Designing a minibinder against a RES domain-containing protein

The target is a RES domain-containing protein from Gammaproteobacteria.

Target sequence: MAQRLDRTLTAYRIGDPTGEFPIFDATGSTRHPGRWNDAETPVIYAGEHYSTAMLEKLAHADGLMPPDQHFIQITLPRGLSYEMVTKDHLPDWAAPDCVAAREYGVRWVAEQRSVVLFVPSFVARVEHNVLINPEHREFGKIETSIPHPVWWDRRLFGTD

Starting binder sequence: MKKRIEELLEELYKLLKKLNKEYDADSIFYLKKDVKPILKNKLLSRSAAQYMRNYVKYFKKEFSSKLVEPIEKVLNEIEKEMKK

Predicted starting complex, target first:
Amino acid sequence: MAQRLDRTLTAYRIGDPTGEFPIFDATGSTRHPGRWNDAETPVIYAGEHYSTAMLEKLAHADGLMPPDQHFIQITLPRGLSYEMVTKDHLPDWAAPDCVAAREYGVRWVAEQRSVVLFVPSFVARVEHNVLINPEHREFGKIETSIPHPVWWDRRLFGTD
Amino acid sequence: MKKRIEELLEELYKLLKKLNKEYDADSIFYLKKDVKPILKNKLLSRSAAQYMRNYVKYFKKEFSSKLVEPIEKVLNEIEKEMKK
Repeated sequence: MAQRLDRTLTAYRIGDPTGEFPIFDATGSTRHPGRWNDAETPVIYAGEHYSTAMLEKLAHADGLMPPDQHFIQITLPRGLSYEMVTKDHLPDWAAPDCVAAREYGVRWVAEQRSVVLFVPSFVARVEHNVLINPEHREFGKIETSIPHPVWWDRRLFGTD
Repeated sequence: MKKRIEELLEELYKLLKKLNKEYDADSIFYLKKDVKPILKNKLLSRSAAQYMRNYVKYFKKEFSSKLVEPIEKVLNEIEKEMKK
């Protein structure tokens, strides 16, 4: 049974505002599925914290500064439905084949259980990522900022 | 994508160009960049439409109402057509 947020929260998504899809869009997740969705299941991925979102980008950057990255703030208002995946209830969530996590996320979307799903972050294991179901009836309650440039500290990329 | 929505997105793009002539702002440029592929691919997702609404809310705070009101009216019509 889905829970309700007891306060307004902010999640963060980083992307290229000149890319093929808007930053706040799920279509890219069907082209390149994440850990929690398949090609038939559009989901918007975000980080619980700005630093979580940054770490997700850095994990895929191969030590190079990602060009043109901007962040959006995603406002999750008080009262919004959510569910939380705990590591104890899904112990195989981090498996490299993503089977357990993907089956969970696909089922969560299909059953319309909540608009938000908090999942463990693979790269920041103490923190969560935020998954948003764009087909959920509460999706219209979510607001975002416009894109703002990400500032990258050069020391993150191993340059002199 | 409905032909009517396509026509409205073309009008939106024209209005964004007009706004961009008055204001050299990245936010206007980014929304134009979001609209262009939608017109090319003829696919307007629910999340993309909602994201455009967030831009228009920002525009209402930042730019002349004279230039933003027509943009908002077009977006209202797009949203109305998507509900049909």

All structures and outcomes described here are computed predictions, and none is a laboratory measurement.

Trial 1. The starting design is the current lead, and the first substitution is R to E at position 46, in the binder's third helix. The arginine hydrogen-bonds to the backbone of target H136 and lies against target F139. Predicted binding is much weaker, and the substitution is dropped. The variant has no reliable placement on the target. Glutamate is shorter and cannot donate a hydrogen bond to a backbone carbonyl, which probably costs the binder an anchor.

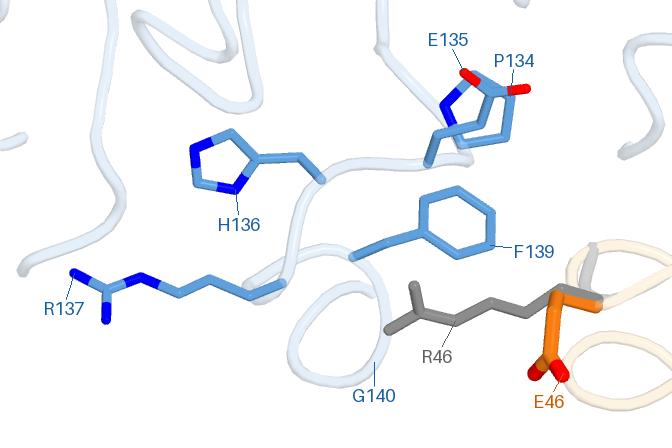
R to E at position 46 near target H136 and F139, with the old side chain gray, the new one orange and target residues blue. Here and below, any dashes link polar atoms that lie close in one sampled model; the text follows the consensus of the predictions, so the two can differ.

Trial 2. Position 48, also in the third helix, goes from A to D. The alanine only grazes target P22, F24 and D25. This is computed to be highly unfavorable, so alanine stays. No dependable bound arrangement emerges, likely because the new carboxylate would be crowded between nonpolar side chains and the like charge of target D25.

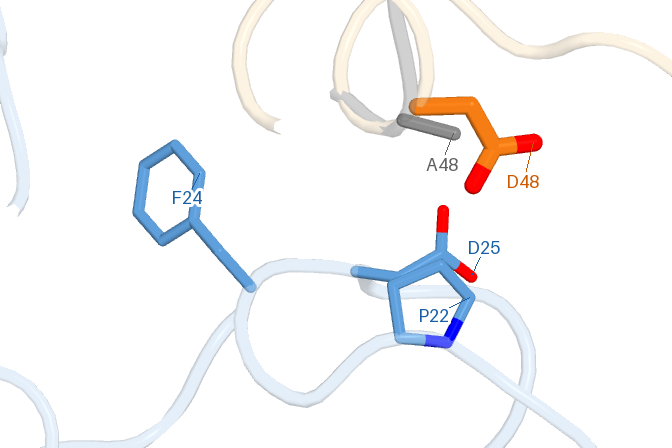
A to D at position 48, overlaid on the earlier design's pose, with target P22, F24 and D25.

Trial 3. The substitution is N to L at position 41, in the second helix, where the asparagine brushes target E20. The variant ranks lower and is set aside. Leucine reaches target F21, but binder Y30 loses contact with target T18, binder Q50 loses its hydrogen bond to the backbone of target I142, and binder N54 no longer nestles against target T144. The new nonpolar contact may shift the binder at the expense of more useful ones.

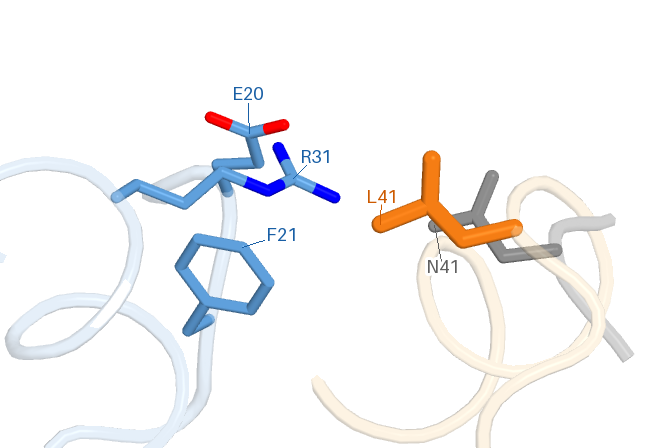
N to L at position 41, with target E20, F21 and R31.

Trial 4. In the second helix, K to P at position 33 replaces a lysine that rests against target T18. Predicted affinity decreases sharply, and the lysine is kept. The variant's position on the target is uncertain. Proline lacks the backbone NH that a helix needs, so distortion of the helix may matter as much as the lost contact.

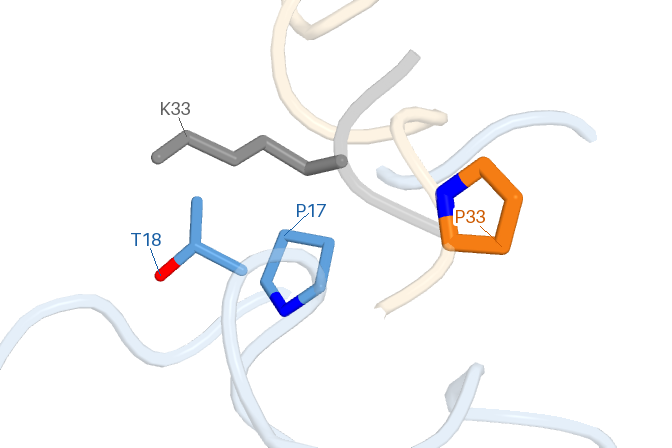
K to P at position 33, with target P17 and T18.

Trial 5. Next comes K to R at position 57, in the third helix, where the lysine forms a salt bridge with target E143. The modelled interaction gets weaker, and the current lead stands. Arginine keeps the salt bridge, and binder R46 even gains a hydrogen bond to the backbone of target P134. The contacts do not explain the decline.

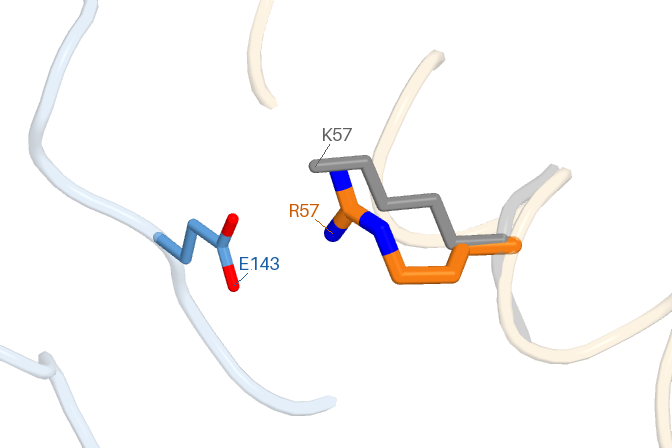
K to R at position 57, with target E143.

Trial 6. The substitution is Y to P at position 51, midway along the third helix. The tyrosine sits against target P22, F24, I72 and T144, a mostly nonpolar patch. The variant ranks far lower and is discarded. It cannot be placed with confidence, plausibly because proline both removes the ring covering this patch and disrupts the helix.

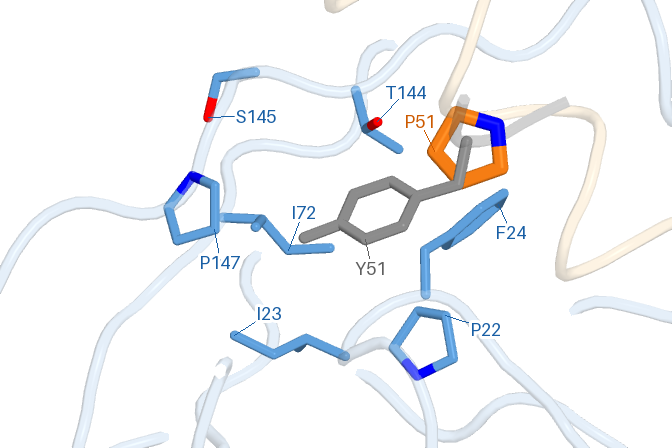
Y to P at position 51, with target P22, F24, I72 and T144.

Trial 7. Position 34, in the second helix, changes from D to N. The aspartate touches target P22. Predicted affinity increases, and this variant becomes the current lead. Asparagine keeps that contact and hydrogen-bonds to the backbone of target P17, while binder F29 now meets target T18 and binder P37 meets target E20. The amide can donate a hydrogen bond where the carboxylate cannot, and shedding a negative charge may also help beside this acidic target loop.

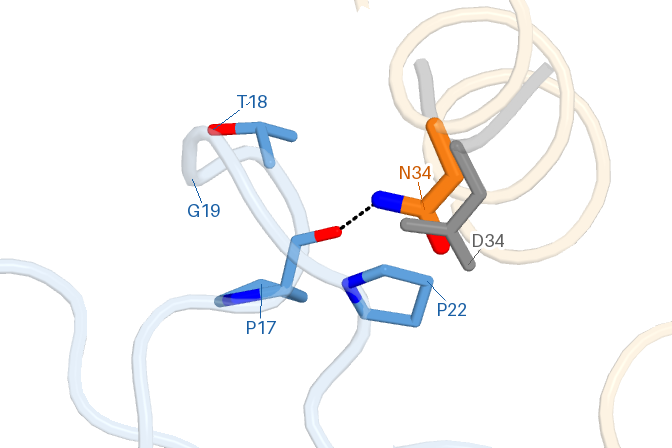
D to N at position 34, with target P17, T18, G19 and P22.

Trial 8. With binder N34 in place, the substitution is Y to F at position 58, in the third helix. The tyrosine leans on target I146. Predicted binding is essentially unchanged, so tyrosine remains. Phenylalanine makes the same contact, suggesting that the hydroxyl adds little.

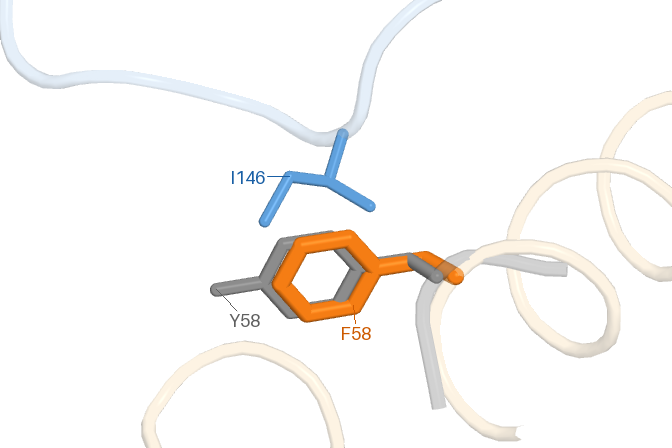
Y to F at position 58, with target I146.

Trial 9. Position 48 now goes from A to V, replacing the alanine that lightly contacts target P22, F24 and D25. The variant ranks about level with the current lead and is not adopted. Valine fits against target P22 and D25. There seems to be room for a little more bulk, which points to charge as the problem in trial 2.

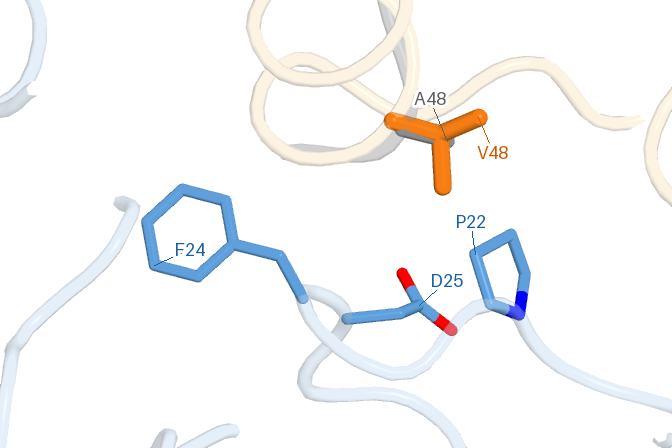
A to V at position 48, with target P22, F24 and D25.

Trial 10. Two substitutions are made together in the third helix: Y to Q at position 51 and Y to I at position 55. The first tyrosine contacts target P22, F24 and I72, and the second contacts target I146 and P147. The pair is computed to be strongly unfavorable, and neither is kept. No trustworthy complex is predicted. Removing both rings probably strips much of the nonpolar interface, though the blame cannot be divided between them.

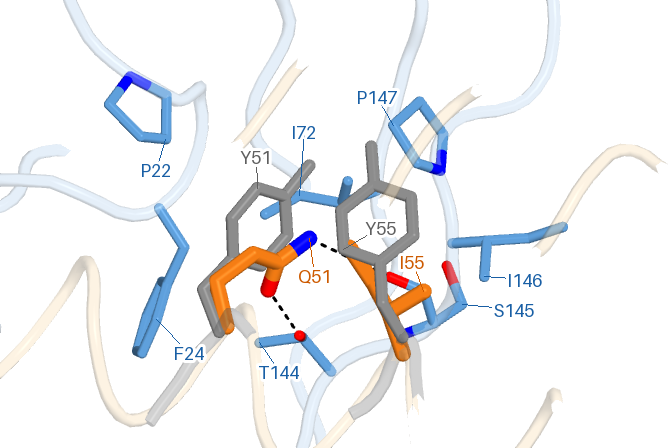
Y to Q at position 51 and Y to I at position 55, with target P22, F24, I72, I146 and P147.

Trial 11. The substitution F to L at position 29, in the second helix, replaces a ring that touches target T18. The modelled interaction gets much weaker, so phenylalanine stays. Leucine makes no consistent contact with the target. A flat ring may fit here better than a branched side chain, but so small a lost contact hardly explains so large a drop.

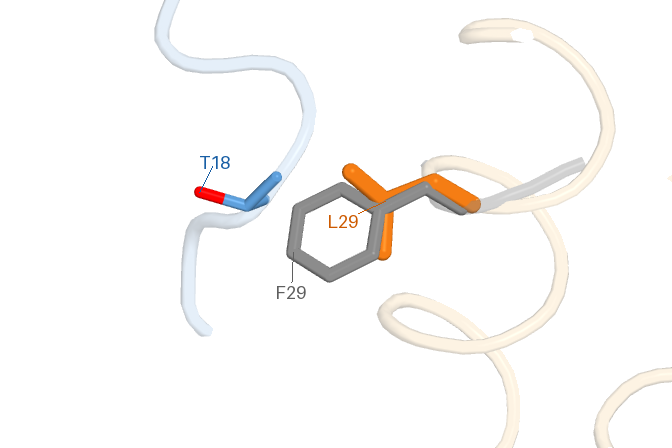
F to L at position 29, with target T18.

Trial 12. Position 51 changes from Y to F. In the current lead, the tyrosine lies against target P22, F24 and I72. Predicted binding is stronger, and the variant takes over as the current lead. Phenylalanine holds those contacts and also reaches target T144 and P147. Without a hydroxyl to bury, the ring probably settles more easily into this nonpolar patch.

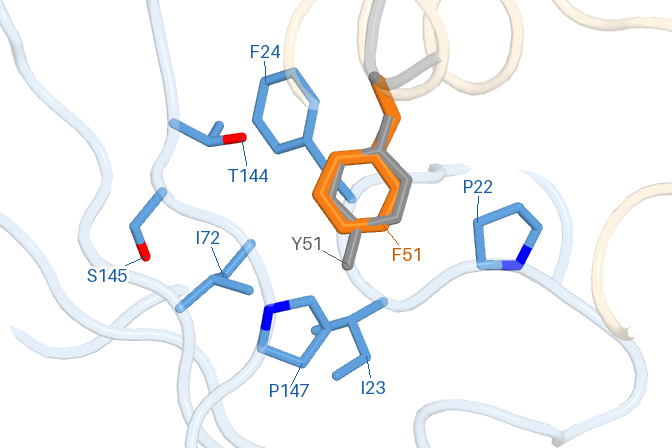
Y to F at position 51, with target P22, F24, I72, T144 and P147.

Trial 13. This trial combines P to N at position 37, in the second helix, with N to Q at position 54, in the third. The proline touches target E20, while the asparagine contacts target E143 and T144 and hydrogen-bonds to the latter. The variant ranks higher, and both substitutions pass into the current lead. Binder N37 still touches target E20 and adds a hydrogen bond to the backbone of target G19. Binder Q54 keeps the neighbors of the old residue and hydrogen-bonds to the backbone of target T144. Elsewhere, binder N41 loses a hydrogen bond to target E20, and binder F51 loses contact with target T144. The backbone hydrogen bonds, or relief from a proline in a helix, may outweigh these losses, but neither substitution is tested alone.

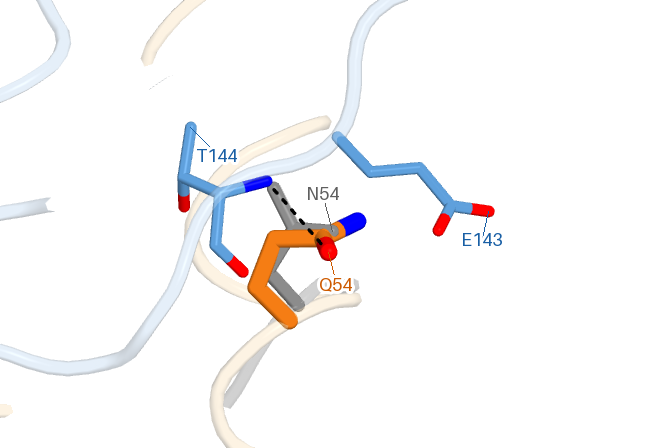
N to Q at position 54, with target E143 and T144.

Trial 14. The substitution is F to H at position 29, whose ring rests on target T18. Predicted affinity holds about steady, and phenylalanine is retained. Histidine only skims target T18, yet it is tolerated where leucine was not on an earlier lead. Ring shape may therefore matter more than close contact.

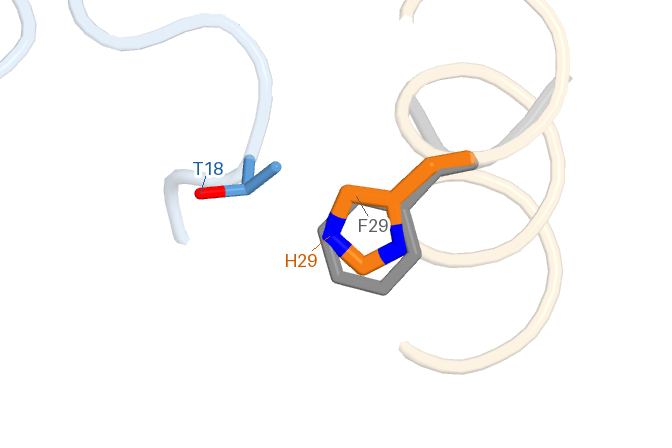
F to H at position 29, with target T18.

Trial 15. Position 30, in the second helix, goes from Y to F. The tyrosine contacts target P17, T18, H70 and P147, and hydrogen-bonds to H70, which lies in a strand. The change is computed to be neutral and is not carried forward. Phenylalanine loses the hydrogen bond but keeps the packing, so the ring appears to do most of the work.

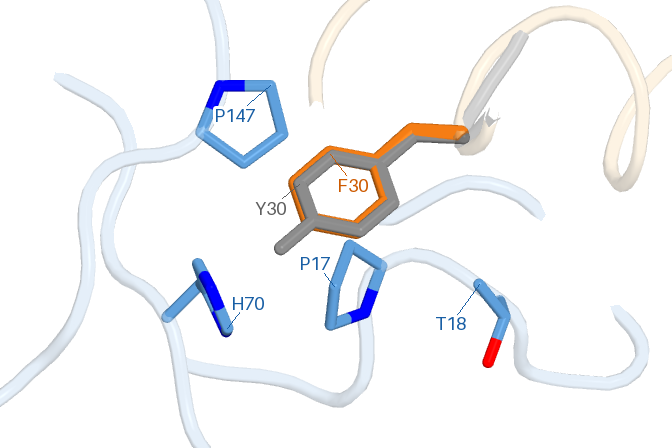
Y to F at position 30, with target P17, T18, H70 and P147.

Trial 16. At position 55, Y to F alters the ring lying against target I146 and P147. The modelled interaction is about as strong as before, and tyrosine stays. Phenylalanine preserves these contacts, and binder N37 gains a hydrogen bond to the backbone of target T18, with no evident benefit. This hydroxyl also seems dispensable.

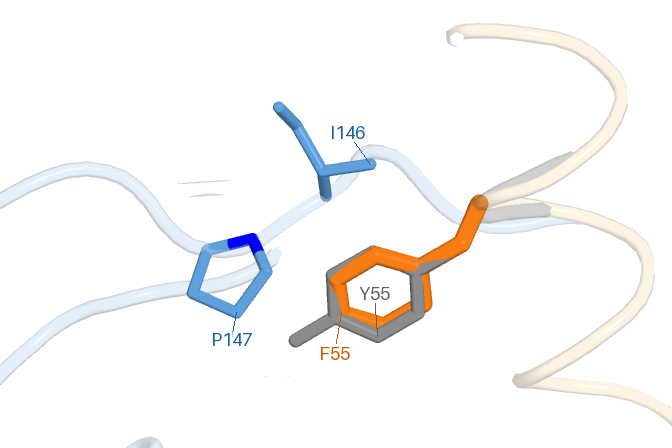
Y to F at position 55, with target I146 and P147.

Trial 17. The substitutions are K to F at position 33 and A to V at position 48. The lysine contacts target T18, and the alanine contacts target P22. Predicted affinity decreases steeply, and both are dropped. The variant has no well-defined binding position. Because valine alone was neutral in trial 9, suspicion falls on phenylalanine, which may crowd the target loop or lack a useful positive charge. That test used an earlier lead, however, so the cause remains uncertain.

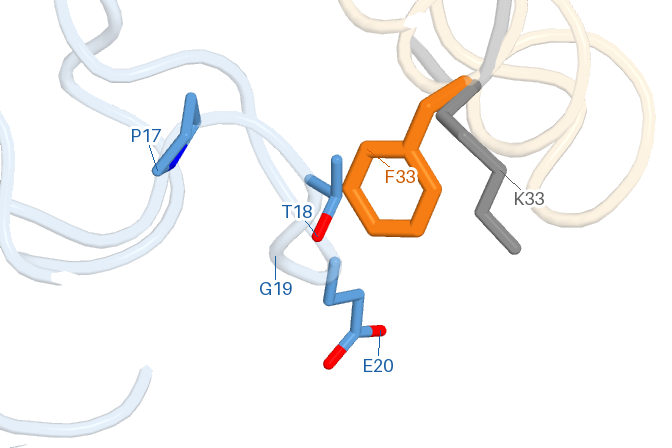
K to F at position 33, overlaid on the earlier design's pose, with target P17, T18, G19 and E20.

The best design overall comes from trial 13. It carries D to N at position 34, P to N at position 37, Y to F at position 51 and N to Q at position 54. It ranks far higher than the starting design, and its interface is predicted with confidence.

Final binder sequence: MKKRIEELLEELYKLLKKLNKEYDADSIFYLKKNVKNILKNKLLSRSAAQFMRQYVKYFKKEFSSKLVEPIEKVLNEIEKEMKK

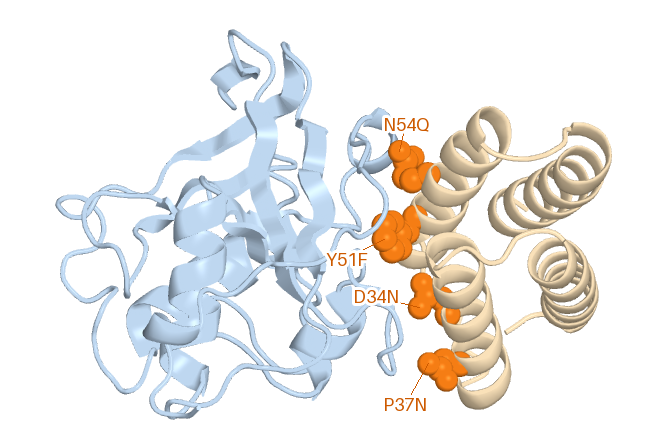
The final complex, with the target pale blue, the binder pale orange and the side chains that differ from the start as orange spheres.

The predictions favor a binder that covers this target's nonpolar surface with aromatic rings. Binder position 51 does best with phenylalanine against target P22, F24, I72 and P147. Binder positions 30, 55 and 58 accept tyrosine or phenylalanine, and position 29 accepts phenylalanine or histidine.

Around those rings, the predictions favor side chains that hydrogen-bond to the target's exposed backbone: binder N34 to target P17, binder R46 to target P134 and H136, and, as a jointly tested pair, binder N37 and Q54 to target G19 and T144. Lysine is preferred at binder position 57, opposite target E143, and is worth keeping at position 33. Binder position 48 suits a small nonpolar residue. Binder S45 and S47 hydrogen-bond to target D25, and binder Q50 to the backbone of target F139 and I142, although no trial varies them.

The predictions argue against acidic residues at binder positions 34, 46 and 48, proline at 33 or 51, leucine at 29 or 41, and removing the rings at 51 and 55 together.